How can a small helical protein hold a surface made largely of arginine, histidine and amide side chains? Such a site offers positive charges to pair with and hydrogen bonds to make, but each polar group gives up water on binding and needs a well-placed partner in return. The target here is a PucR family transcriptional regulator from Mycobacteriales, possibly a single domain of it, and the binder is a 92-residue minibinder. All structures and effects on binding are computed, and none is measured.

Target sequence: MPLVLVHAPDAARGLAEAVLGPVLELPGEDRDTLLETLDQWFDCGGSNTEVAQRLNYHRNTIHQRLRRIETLTGRRCADPKSAAELYIALRAIRLDS

Starting binder: MVEEVLRRTIEIFRANAPNLPREEQEKLLMDLMDEADRRLEALGIDPDKTEEAKYILHDELMDLYDAGNLTPEAIDAAAERALRKIRELMAQ

The predicted pose of the binder on its target:
Amino acid sequence: MPLVLVHAPDAARGLAEAVLGPVLELPGEDRDTLLETLDQWFDCGGSNTEVAQRLNYHRNTIHQRLRRIETLTGRRCADPKSAAELYIALRAIRLDS
Amino acid sequence: MVEEVLRRTIEIFRANAPNLPREEQEKLLMDLMDEADRRLEALGIDPDKTEEAKYILHDELMDLYDAGNLTPEAIDAAAERALRKIRELMAQ
């Protein structure tokens, strides 16, 4: 958990909404599925195959879910700056739960 | 070869997707990607490259799906873009 977000909960909520807002507005099951996929993608070092194995889905499903996150947020997982923004926003969401 | 497998995927998608409800268009593409996995694995060629080639096609077709533009003409254009990129990839 990034330490600065623990000490600034209003900023953490603002960051999460600014970056992942379109994902957060999805119906609960869809939202949770995409957030879990993104969370595991970071934990697996960006390996779709490893995420697929952990979550017991096909690799193609993981690819499609990550692509959907990218379309909704305008941020590419393969771009390091965008990935950093996604990661910090994701950690901000986890702080609020 | 990789292109031959993916042309079969394109042919089936082109023939069926324009006439399907939106939910079934996405399901058809995902089913075709799963089938392409089996065929590509059977080739015994660089699995990282063949996986990337498959995703090039997937992403071009999903761009059309996202835009609501799964006409036969748009699919043909997207397929040609994808196959050009795939040929460049496989030539490396």

The site is a helical stretch of the target, from R59 to T71, together with the loop residue H58. From the binder's helix 2, E26, M30, D34 and D37 meet target R59, N60 and Q64. From its helix 3, E51, K54, Y55, H58, D59, M62, D63 and D66 run along the site from target R59 to R67. Mutations always refer to the binder, and each variant is compared with the baseline, the best design so far.

How does D37→A + E51→M change affinity for the target? It probably lowers it sharply, and no reliable complex emerges. Binder D37 and E51 both form salt bridges with target R59, and D37 also hydrogen-bonds to target N60. Neither replacement is charged, so the arginine presumably loses its partners, though the two mutations cannot be judged separately.

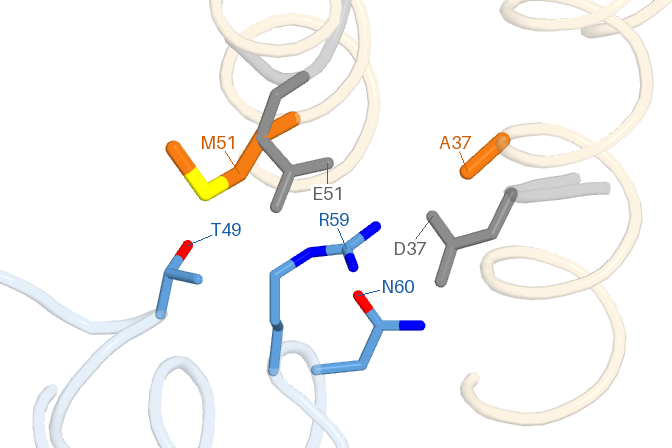
D37→A + E51→M laid onto the baseline pose near target R59 and N60, with old side chains in gray, new ones in orange and target residues in blue. Here and below, any dashes link polar atoms that lie close in one sampled model; a bond that most other predictions lack is treated as absent in the text.

Does E26→Y + E51→A + H58→K improve recognition of the target? No, predicted recognition is far worse, with no dependable pose. In the baseline, binder E26 hydrogen-bonds to target Q64, E51 pairs with target R59, and binder H58 rests on target H63 and Q64. Removing two acids and adding a lysine plausibly suits this positively charged surface poorly.

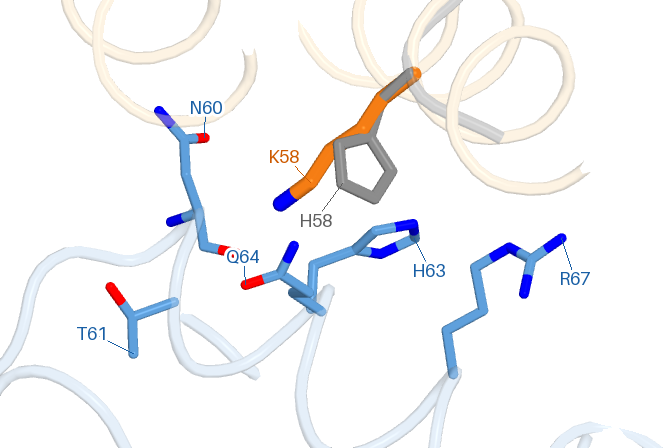
H58→K laid onto the baseline pose near target H63, Q64 and R67.

What does E41→Y + H58→F + D63→E do to affinity? It is expected to lower it greatly, and the binder's placement becomes uncertain. Binder E41 has no steady contact to lose. A rigid phenyl ring may fit badly against target H63 and Q64, or the longer acid may misplace the salt bridge to target R67, but no mutation is isolated.

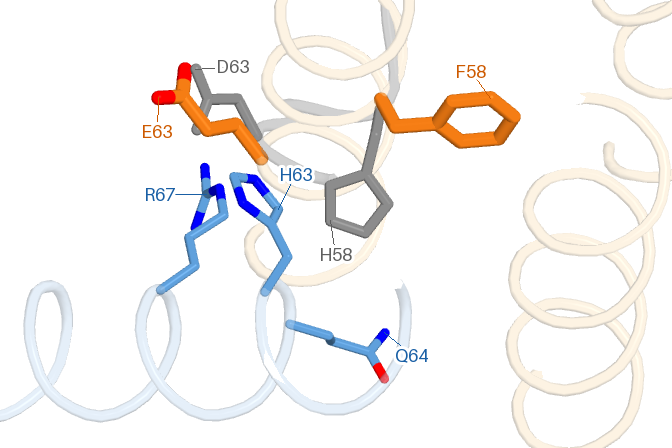
H58→F and D63→E laid onto the baseline pose beside target H63, Q64 and R67.

Does the E26→S variant bind the target more tightly than the baseline? No, modelled binding is much weaker, and no convincing complex forms. Binder E26 reaches from helix 2 to hydrogen-bond with target Q64. Serine can also hydrogen-bond, but it is short and neutral, which suggests that reach, charge or both matter here.

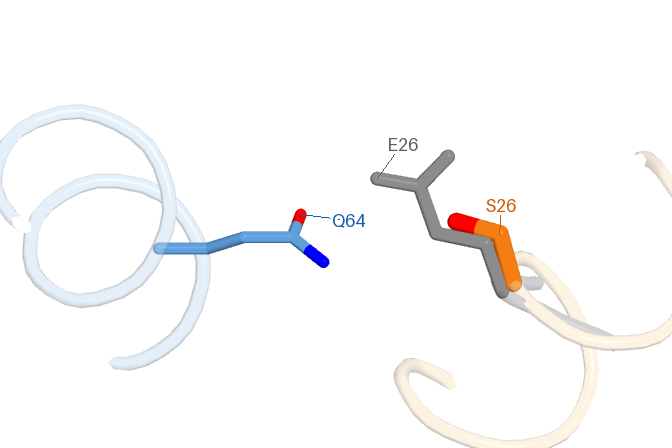
E26→S laid onto the baseline pose opposite target Q64.

How does D37→A + D59→S + D66→E change affinity? It probably lowers it steeply, leaving the pose unresolved. The variant removes the binder's D37 carboxylate from target R59 and its D59 carboxylate from target H63 and R67, while lengthening another partner of R67. Weakened charge pairing at both ends of the site is a likely explanation.

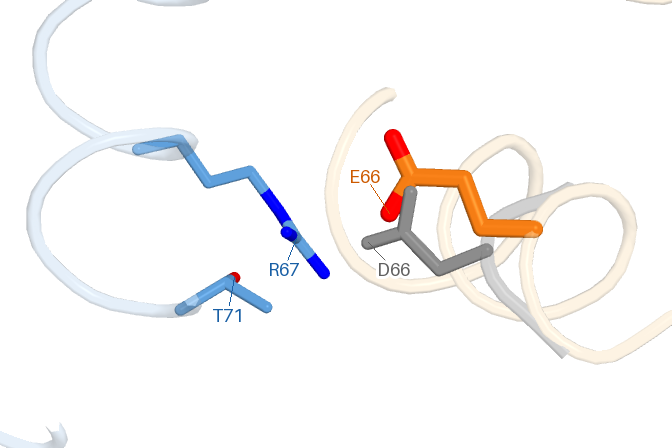
D66→E laid onto the baseline pose near target R67 and T71.

Does E26→K improve recognition? No, it is predicted to worsen markedly, again without a trustworthy pose. Lysine has the length that serine lacks, but it cannot accept a hydrogen bond from target Q64 and brings positive charge toward the target's arginines. Length alone appears insufficient at binder position 26.

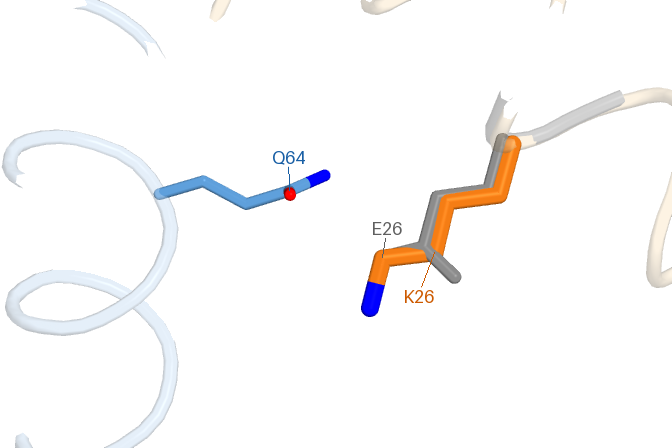
E26→K laid onto the baseline pose opposite target Q64.

What does H58→M + Y65→E do to affinity? It raises predicted affinity, and this variant becomes the baseline. Binder M58 lies against target H63 and Q64 as the histidine did, while position 65 makes no steady contact before or after. Elsewhere, binder E26 gains a salt bridge to target R68 and M62 settles against target Q64, while D66 loses its bridge to target R67. Flexible methionine may fit better than a ring, and the added acid may complement the target's charge from a distance; either could account for the gain.

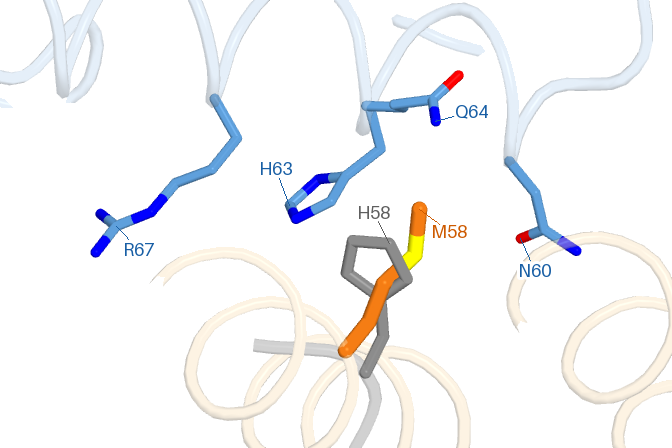
H58→M among target N60, H63, Q64 and R67.

Does the E51→D variant bind more tightly than this baseline? No, computed binding is essentially unchanged, and E51 stays. The shorter acid still touches target R59 and keeps the salt bridge, while binder Y55 picks up packing and a hydrogen bond with target N60. Arginine's flexibility may let it accommodate either length.

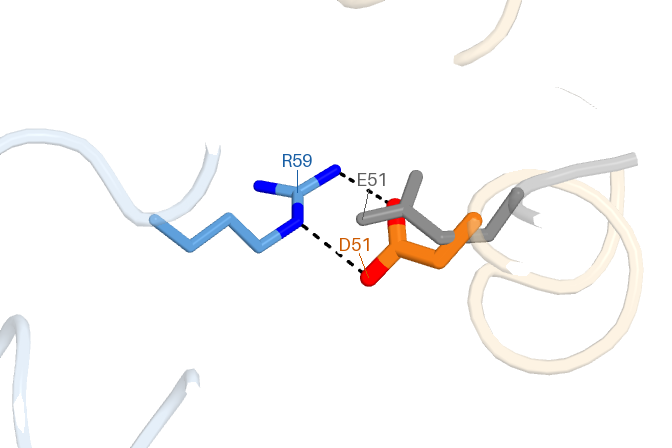
E51→D beside target R59.

How does K85→A change affinity? It probably leaves it about the same, so the baseline stands. Binder position 85 lies on helix 4, and neither residue steadily touches the target. Binder D34 and D37 come to rest on target H58, while D37 loses its hydrogen bond to target N60 and E51 its packing on target R59, with little net effect.

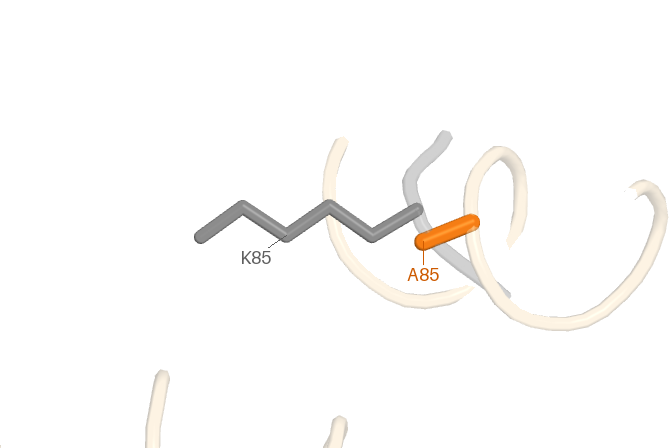
K85→A, with no target residue close enough to be drawn.

Does D59→E improve recognition? No, predicted recognition is far worse. Binder D59 hydrogen-bonds to target H63 and lies against target R67. Glutamate keeps the hydrogen bond but packs on H63 instead of R67. Binder E26 also loses its salt bridge to target R68, although D34 gains contact with target H58. Since the charge is unchanged, the extra methylene seems to disturb the fit, in contrast to position 51.

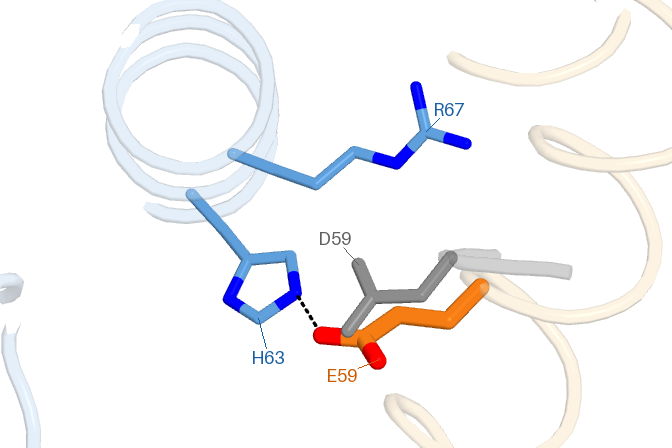
D59→E beside target H63 and R67.

What does Y55→F + D59→Y do to affinity? It is expected to lower it severely, and no credible pose is found. Phenylalanine retains the ring that binder Y55 sets against target H63, whereas tyrosine at 59 puts a bulky neutral group in place of the small acid between target H63 and R67. The latter looks more disruptive, but the pairing prevents a firm verdict.

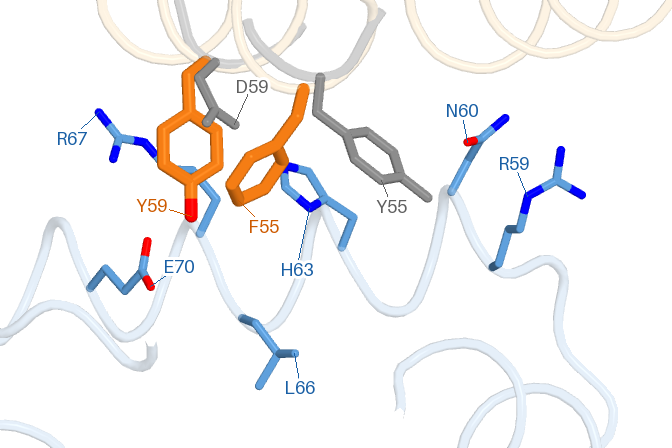
Y55→F + D59→Y laid onto the baseline pose near target R59, N60, H63 and R67.

Does the E26→D + D63→E variant bind more tightly? No, modelled binding is much weaker, with no settled arrangement of the chains. Both mutations preserve charge, but one shortens the binder's partner for target R68 and the other lengthens a partner for target R67. Evidently charge is not enough, and geometry probably matters for at least one of these bridges.

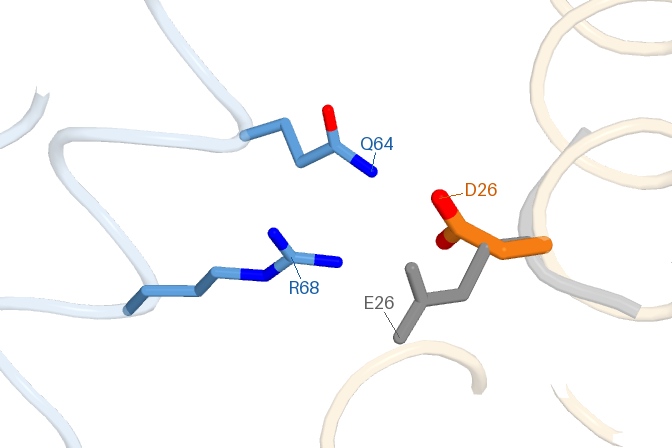
E26→D laid onto the baseline pose near target Q64 and R68.

How does E26→D + Y55→D change affinity? It probably lowers it a great deal, and the complex cannot be placed reliably. Aspartate at binder position 26 may fall short of target R68, and at 55 it removes the ring covering target H63. Either loss could outweigh the added negative charge.

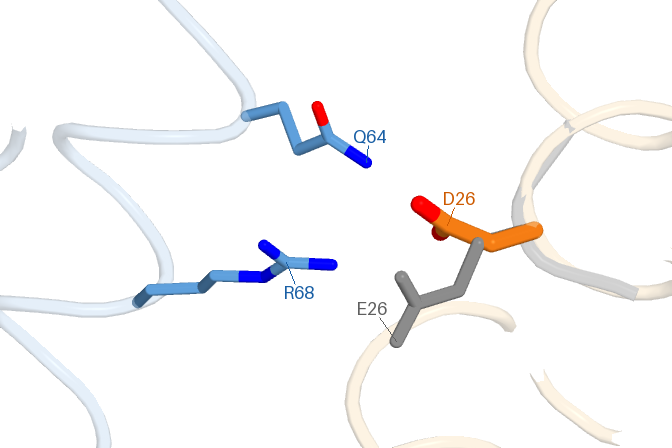
E26→D laid onto the baseline pose, with target Q64 and R68 shown.

Does E41→M improve recognition? Yes, predicted recognition improves, and the mutation joins the baseline. Binder E41 has no steady target contact, whereas methionine just grazes target R59. Binder K54 now packs on target N60, and D34, D37 and E51 shift their contacts as they did with K85→A. Those shifts brought no benefit there, so the contacts explain little of this gain. Methionine may offer a little nonpolar cover for the arginine's stem.

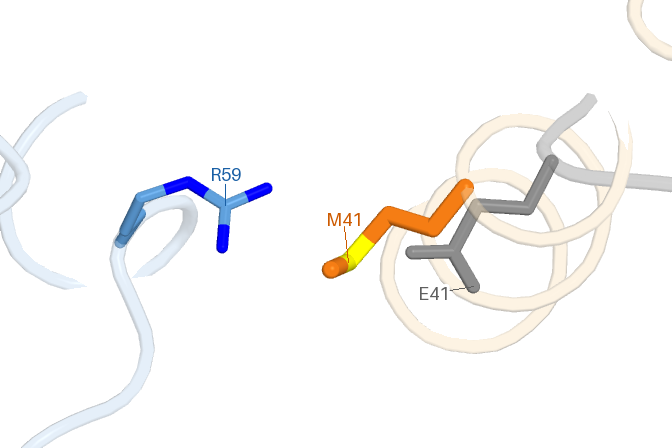
E41→M next to target R59.

What does D34→L + D59→E + D66→E do to affinity? It lowers predicted affinity drastically, and no well-defined pose remains. Leucine cannot make the hydrogen bond from binder D34 to target N60, and binder D66, now paired with target R68, is lengthened. D59→E was already damaging alone and may suffice here, so little can be concluded about the other two.

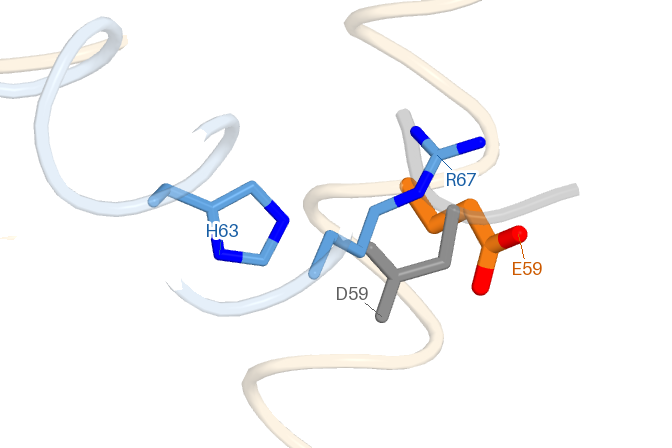
D59→E laid onto the baseline pose between target H63 and R67.

Does the L29→M + D34→N + K85→A variant bind more tightly? Yes, it is predicted to, and all three mutations enter the baseline. Binder N34 keeps the aspartate's contact with target H58 and hydrogen bond to target N60, so that role needs no charge. M29 brushes target Q64, where leucine made no steady contact, and A85 stays out of contact. Binder E26 regains its hydrogen bond to Q64 and M58 extends onto N60, while D59 stops packing on target H63. K85→A made little difference earlier, which points tentatively to the helix 2 mutations without separating them.

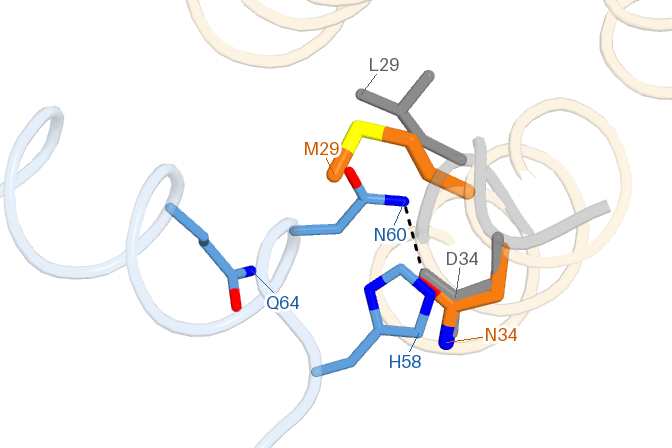
D34→N and L29→M near target H58, N60 and Q64.

How does M30→A + M41→V + Y55→F change affinity? It probably lowers it substantially, and the baseline is retained. Binder M30 covers target N60 and Q64, whereas alanine scarcely reaches Q64. Valine at 41 loses the light touch on target R59, while F55 still rests on target H63. Some neighboring contacts form, but binder E26 loses its hydrogen bond to Q64, and D37 and K54 lose packing. Reduced nonpolar coverage is a plausible cause, though the missing tyrosine hydroxyl may contribute.

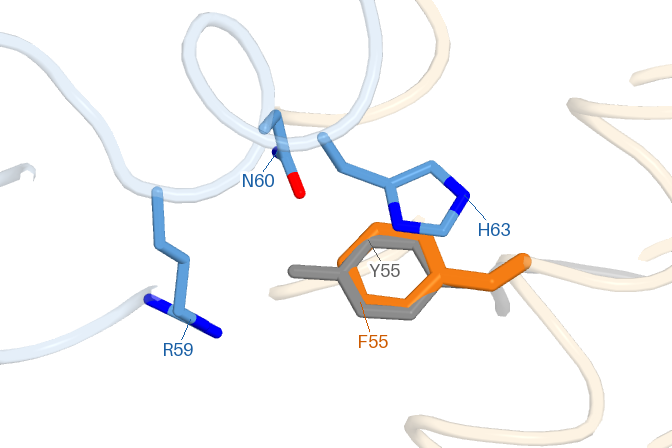
Y55→F near target R59, N60 and H63.

The best design overall therefore carries L29→M + D34→N + E41→M + H58→M + Y65→E + K85→A. It has a confidently modelled interface and is predicted to bind far better than the starting design.

Final binder: MVEEVLRRTIEIFRANAPNLPREEQEKLMMDLMNEADRRLMALGIDPDKTEEAKYILMDELMDLEDAGNLTPEAIDAAAERALRAIRELMAQ

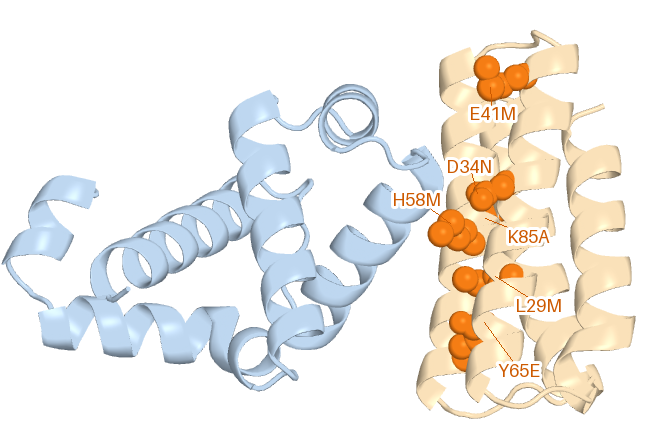
The whole final complex, with the target in pale blue, the binder in pale orange and the side chains that differ from the start as orange spheres.

What, then, does this target want from a binder? The predictions favor well-placed acids around a flexible nonpolar center. Binder D37 and E51 pair with target R59, and position 51 accepts either acid. Binder D59 and D63 pair with target R67, with D59 also hydrogen-bonding to target H63. The clearest preferences, each supported by single mutations, are aspartate at 59 and glutamate at 26, which faces target Q64.

In the center, the favored design lays binder M30, M58 and M62 over target N60, H63, Q64 and R67, with the Y55 ring against H63. Binder N34 and K54 supply hydrogen bonds to N60, and methionine outperforms glutamate at the peripheral position 41. The predictions argue against serine or lysine at 26 and against lengthening D59. Less certainly, because these changes came in combinations, they also discourage stripping the acids from target R59, placing lysine or phenylalanine at binder position 58, and shrinking the side chains that cover the center.